Designing a minibinder against a DUF1257 protein

A tyrosine is the only aromatic residue in the binding site on this target, the DUF1257 domain-containing protein from Synechococcus elongatus. It sits on a long helix, which forms most of the site together with a loop and a strand near the end of the chain.

Target sequence: MSHFSTLRTKISDAVILKQSLRDLGIAVQENADVRGYNGQRVRADLVATLEGDYDLGWSRNSDGSFDLIADLWGVAKKHNQTELINAINQKYAVNKTLAEVKRPGLSNANVKLVLQ

Starting minibinder, 94 residues: NPYIEKVRKIKLKKLLKRMRELHQIIKEYVGGPNPKSSMRVSDGGKDSEGNDLLRIKITVINLDSGRKMTVTAYFYFSPKKENFIKKDVIIDVQ

The binder lays its first helix and third strand against the target helix that carries this tyrosine, Y92, while its fourth strand pairs with target residues N110 to Q116 through backbone hydrogen bonds. Every complex described here is a computed model, and every outcome is a prediction rather than a measurement. Each candidate is made from the best design so far and compared with it.

Candidate 1. Binder L22, in the first helix, rests against target T97. Binder K86, in the fourth strand, touches target V101, L106 and A109 and hydrogen-bonds to the backbone of the first two. What do L22A and K86I do together? Result: predicted binding is weaker, and the starting design stays. The model cannot place this binder reliably, so there are no new contacts to show which substitution is responsible.

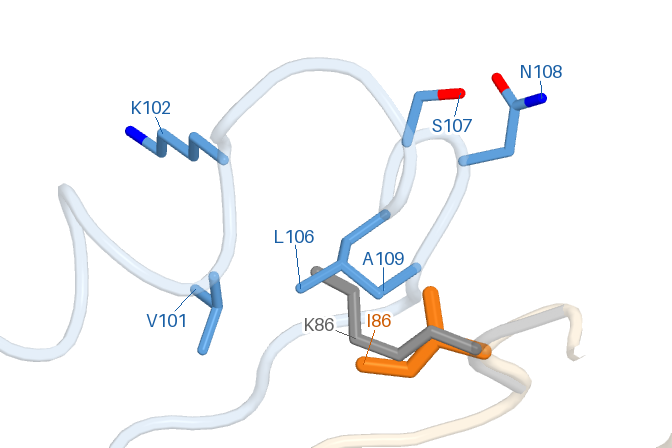
K86I overlaid on the earlier pose near target V101, L106 and A109, with the old side chain in gray, the new one in orange and target residues in blue. In every panel, a dashed line is a polar contact in that particular model; the text follows the consensus of the predictions, so the two can differ.

Candidate 2. Binder K86 still reaches the target backbone at V101 and L106. What happens with K86P alone? Result: predicted affinity increases, and K86P is carried forward. The proline keeps only the contact with target A109. The lysine's hydrogen bonds appear dispensable, perhaps because a compact, uncharged residue settles beside this loop at less cost than a long, flexible, charged one.

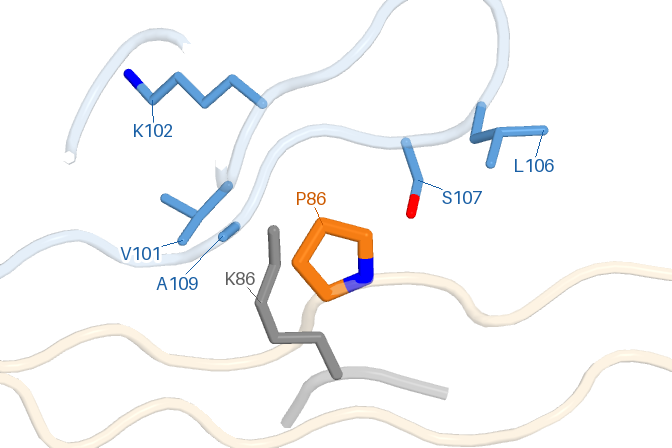
K86P beside target V101, L106 and A109.

Candidate 3. Binder R67, in the third strand, touches target N86 and hydrogen-bonds to Q90. In the fourth strand, I91 lies against target T97, L98 and L113, and V93 against target Q90 and L115. How do R67L, I91W and V93H fare? Result: the candidate scores far below the best design so far and is dropped. No dependable binding arrangement emerges. Two bulky rings may crowd the paired strands, though their effect cannot be separated from the loss of the arginine.

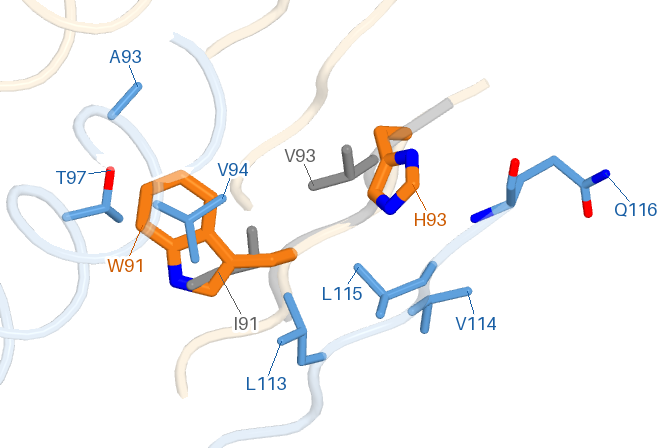
I91W and V93H overlaid on the earlier pose, with target V94, T97, L113 and L115.

Candidate 4. Binder R67 meets target N86 and Q90, while binder P86 sits against target A109. What follows from R67A with P86D? Result: the modelled interaction gets weaker, so neither is kept. The alanine has no stable contact with the target, and binder M69 loses target A93. The aspartate keeps A109 and adds a hydrogen bond to target S107. Lost contact with the helix is a plausible cause, as is the new charge beside the loop.

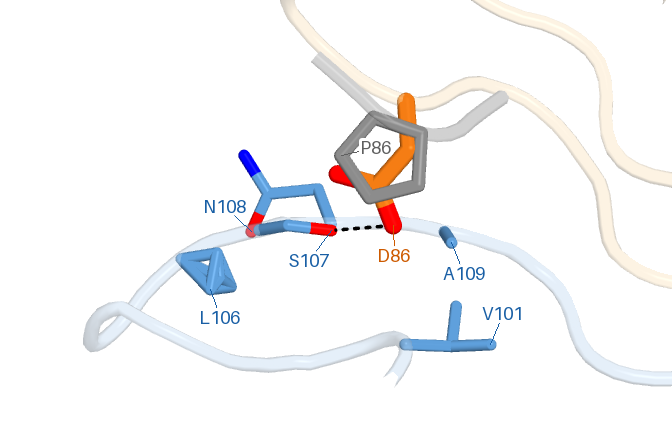
P86D near target L106, S107 and A109.

Candidate 5. Binder R18, in the first helix, forms a salt bridge with target E100 but also lies against the similarly charged R103. Binder I91 nestles among target T97, L98 and L113. Where do R18F and I91R lead? Result: predicted affinity decreases sharply, and both are discarded. The binder's position becomes uncertain. Burying a charge among leucines is probably costly, although the missing salt bridge may contribute too.

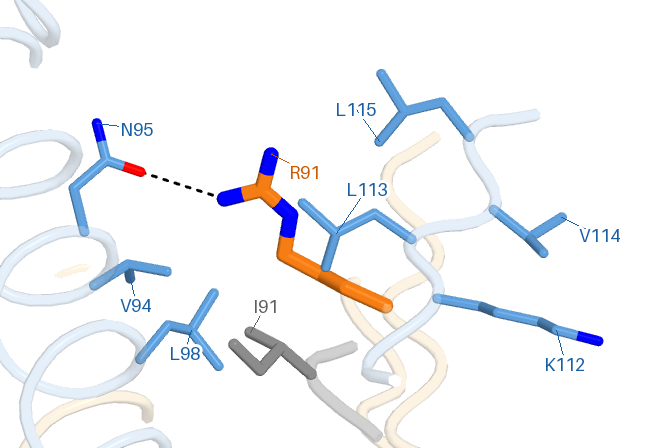
I91R with target V94, L98 and L113.

Candidate 6. Binder I90 only grazes target K112 and V114, whereas its neighbor I91 fills the space by target T97, L98 and L113. Does the fourth strand benefit from two aromatic rings, I90Y and I91F? Result: predicted binding is weaker, and both isoleucines stay. The tyrosine leans on target K112. The phenylalanine preserves the strand pairing and gains target V94 and V111 but loses L98, while binder V93 loses target L115. This suggests that the larger rings disturb a close fit.

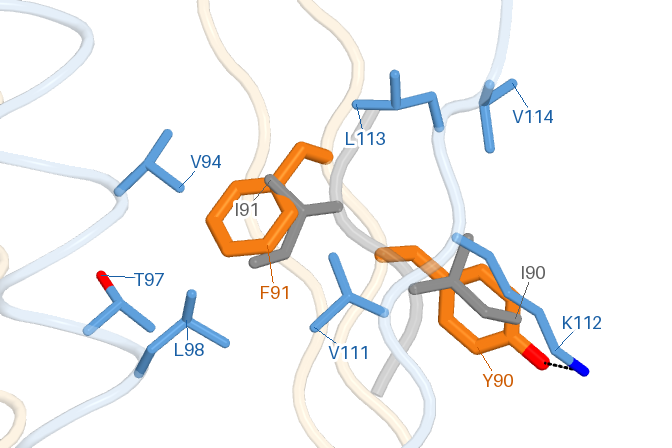
I90Y and I91F among target V94, T97, L98, K112 and L113.

Candidate 7. Binder R18 pairs with target E100, K68 in the third strand brushes target Q90, and K81 in a binder loop makes no lasting contact. What is the effect of R18W, K68L and K81M? Result: this candidate scores below the best design so far and is set aside. The tryptophan hydrogen-bonds to target E100 and touches V101 and L106, the leucine's backbone bonds to target Q90, and the methionine remains unengaged. The new contacts may not repay the lost salt bridge, but removing three positive charges at once leaves the cause open.

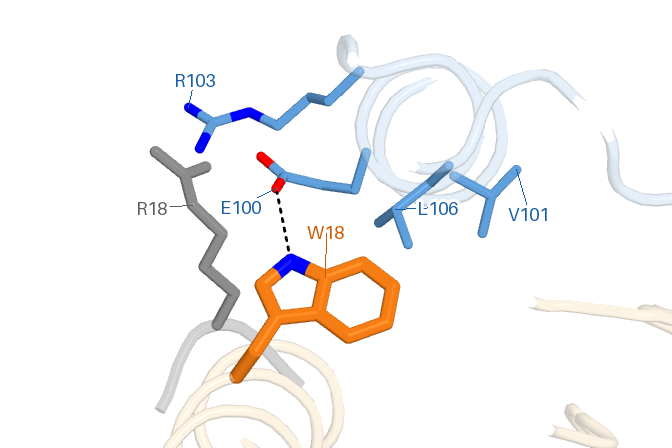
R18W beside target E100, V101, R103 and L106.

Candidate 8. Binder Y29, in the first helix, touches target K10, I11, N89 and Y92 and hydrogen-bonds to the backbone of K10 and I11. In the fourth strand, I85 skims target L106 and P86 meets target A109. What comes of Y29H, I85L and P86A? Result: the modelled interaction gets much stronger, and all three are carried forward. The histidine keeps the tyrosine's neighbors without its hydrogen bonds, while L85 and A86 touch the target only lightly. Elsewhere, binder R67 gains target A87, and the backbone of binder K68 bonds to target Q90. Smaller residues may let the binder seat better, but no single substitution can take the credit.

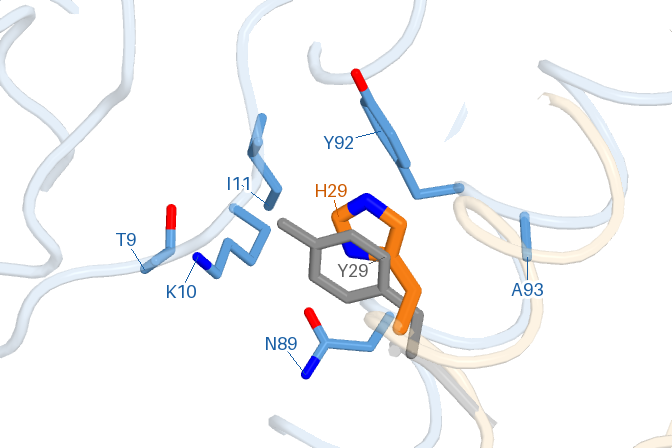
Y29H among target K10, I11, N89 and Y92.

Candidate 9. Binder H29 now lies against target K10, I11, N89 and Y92, and binder I90 hardly reaches target K112 and V114. How does the design respond to H29S and I90E? Result: predicted affinity decreases, and the pair is rejected. The glutamate contacts target K112, but the serine retains only N89. A likely reading is that position 29 needs a ring's bulk to span the target's loop and helix, though I90E may share the blame.

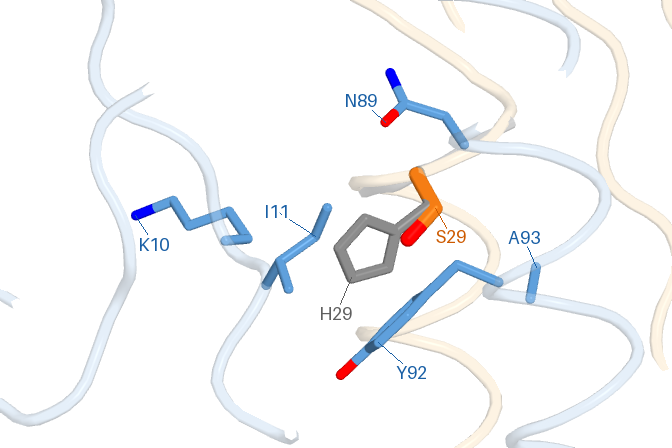
H29S with target K10, I11, N89 and Y92.

Candidate 10. In the fourth strand, binder K87 pairs its backbone with target N110, and D88 makes glancing contact with target A109 and N110. What do K87M and D88E bring? Result: predicted binding is essentially unchanged, and the best design so far stands. The methionine keeps the backbone bond, and the glutamate just brushes N110. These side chains seem to contribute little, as expected where the backbone makes the contact.

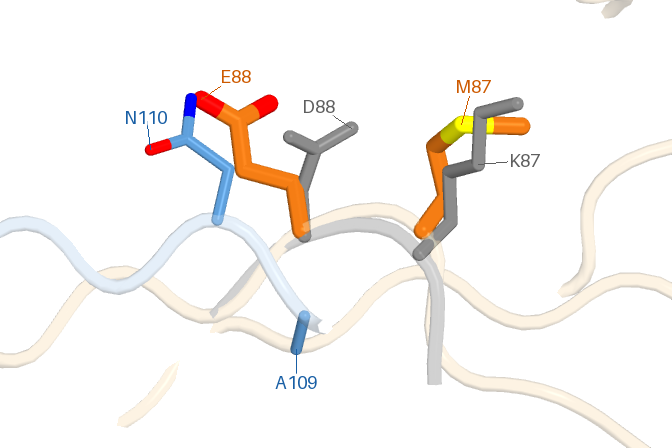
K87M and D88E next to target A109 and N110.

Candidate 11. Binder L22 rests on T97 in the target helix. What does a larger hydrophobic residue, L22F, do there? Result: the modelled interaction gets much weaker, so leucine stays. The ring still touches T97 and also reaches target E100. The contacts alone do not explain so large a drop, but a rigid ring may be too bulky for the gap between the helices.

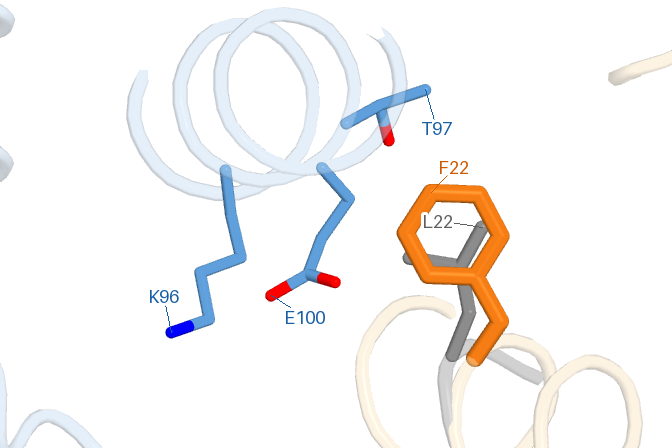
L22F facing target K96, T97 and E100.

Candidate 12. Binder E28, in the first helix, touches target K10. Binder V89, in the fourth strand, contacts target V101 and pairs with N110 and K112. What if one shrinks and the other grows, in E28D and V89I? Result: predicted binding is stronger, and both are carried forward. The aspartate forms a salt bridge with K10, and the isoleucine extends to target L106 and A109 with its pairing intact. Binder R18 gains a bond to the backbone of target P104, binder R67 packs against target Q90, and binder M69 takes over from V71 against target T97. Better charge pairing, fuller packing or both could account for the gain.

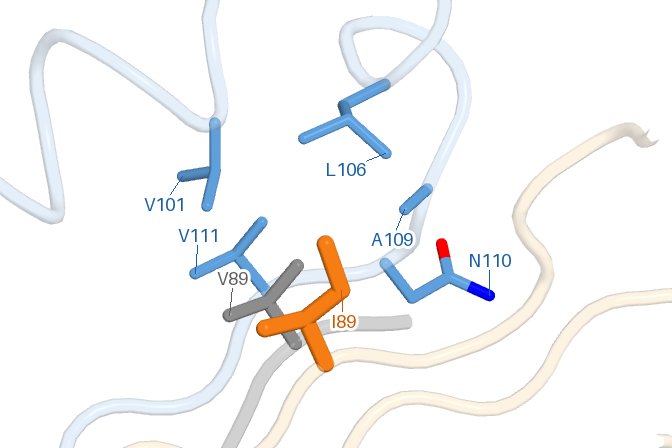
V89I among target V101, L106 and A109.

Candidate 13. Binder I91 sits against target T97, L98 and L113. How does I91M, similar in size but unbranched, compare? Result: it scores below the best design so far, and isoleucine is retained. Methionine has the same neighbors and backbone bonds, so the contacts offer no explanation. Isoleucine's branch near the backbone favors strands, and its shape may also fill this space more snugly.

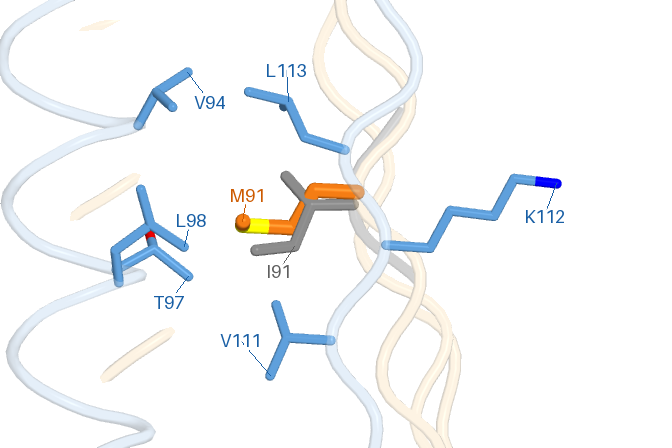
I91M with target T97, L98 and L113.

Candidate 14. Binder D28 has its salt bridge to target K10, A86 now rests on target L106 and A109, and K87 pairs with target N110. What is the outcome of D28N, A86L and K87E? Result: predicted affinity decreases, and none is adopted. The asparagine trades the salt bridge for a hydrogen bond, and the glutamate keeps the pairing. The leucine touches target V101 and A109, and its backbone bonds to S107. Packing shifts elsewhere, with binder I89 exchanging target A109 for V111. The lost charge pair or the added bulk by the loop could be responsible.

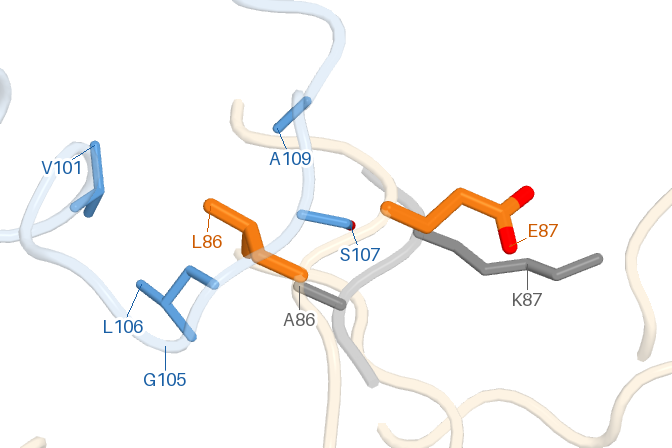
A86L and K87E near target V101, L106, S107 and A109.

Candidate 15. Binder V93, near the end of the fourth strand, touches target Q90, V94 and L115. What does V93W do by itself? Result: predicted binding is much weaker, and valine stays. The tryptophan keeps those neighbors and the strand pairing, but binder R67 loses target N86 and a salt bridge to E83, and binder V30 loses target Q90. The first helix gains contacts with target T97 and E100. The large ring appears to tilt the binder away from one end of the target helix.

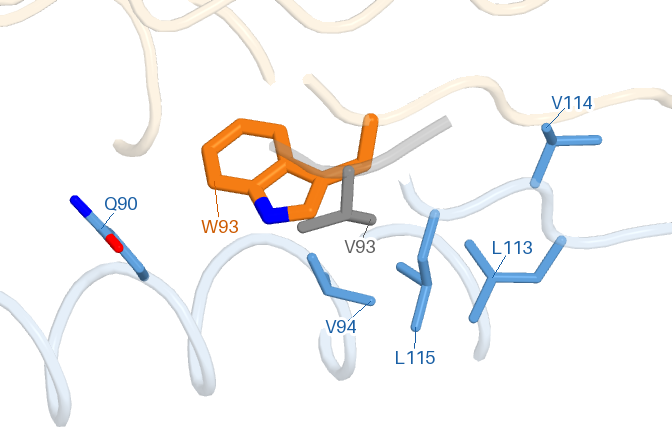
V93W beside target Q90, V94 and L115.

Candidate 16. Binder R67 engages target E83, N86, A87 and Q90, K87 pairs with target N110, and I91 meets target T97, L98 and L113. How do R67Y, K87M and I91Q turn out? Result: the candidate scores far below the best design so far and is not kept. The tyrosine lacks the salt bridge to E83, the methionine loses the backbone pairing, and the glutamine exchanges target L98 for V94. Binder R18 also loses its salt bridge to target E100. Since K87M is tolerated in candidate 10, the lost arginine and a polar amide in a hydrophobic space are the likelier causes.

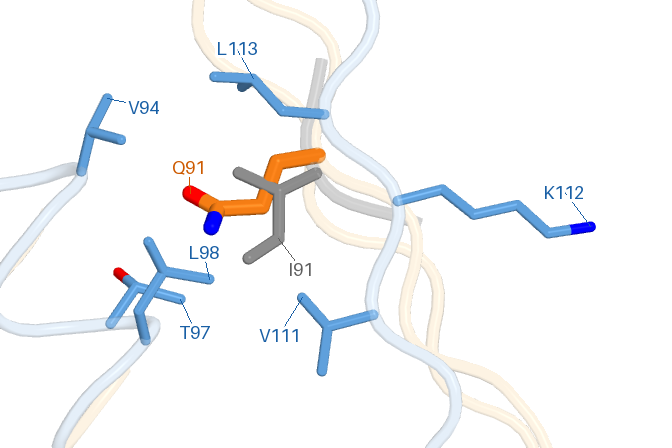
I91Q among target V94, T97, L98 and L113.

The best design overall is candidate 12, whose predicted binding is much stronger than that of the starting design. It differs from the start by E28D, Y29H, I85L, K86A and V89I, and its interface is modelled with confidence.

Final sequence: NPYIEKVRKIKLKKLLKRMRELHQIIKDHVGGPNPKSSMRVSDGGKDSEGNDLLRIKITVINLDSGRKMTVTAYFYFSPKKENFLAKDIIIDVQ

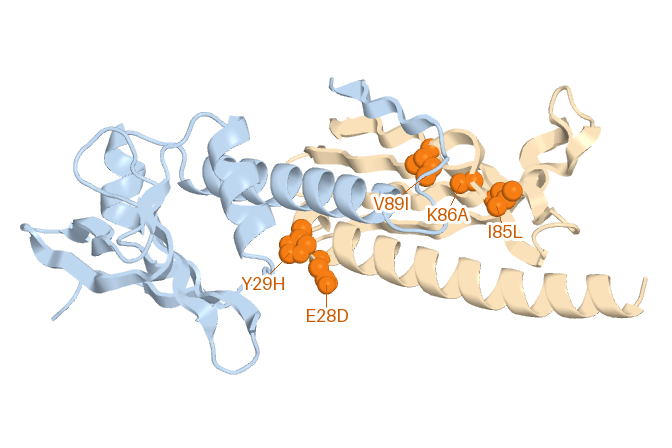
The whole final complex, with the target in pale blue, the binder in pale orange and the side chains that differ from the start as orange spheres.

Against this target, the predictions favor a binder strand that pairs with target N110 to Q116 and presents branched, moderately sized hydrophobic side chains: isoleucine at 89 and 91, and valine at 93. Along the target helix they favor leucine at binder position 22, with arginines at 18 and 67 to meet target E100 and E83. Near target K10 and Y92, the preferred binder residues are aspartate at 28 and histidine at 29, and beside the loop at target A109, a small, uncharged residue at 86. Binder positions 87 and 88 appear more forgiving.

Many of these preferences rest on combined substitutions. The clearest warnings come from single ones: avoid large aromatic rings at binder positions 22 and 93, and keep isoleucine at 91, where even methionine lowers predicted affinity. The combined candidates also argue against polar, charged or aromatic residues at 91, and against giving up the salt bridges that surround the hydrophobic center of the interface.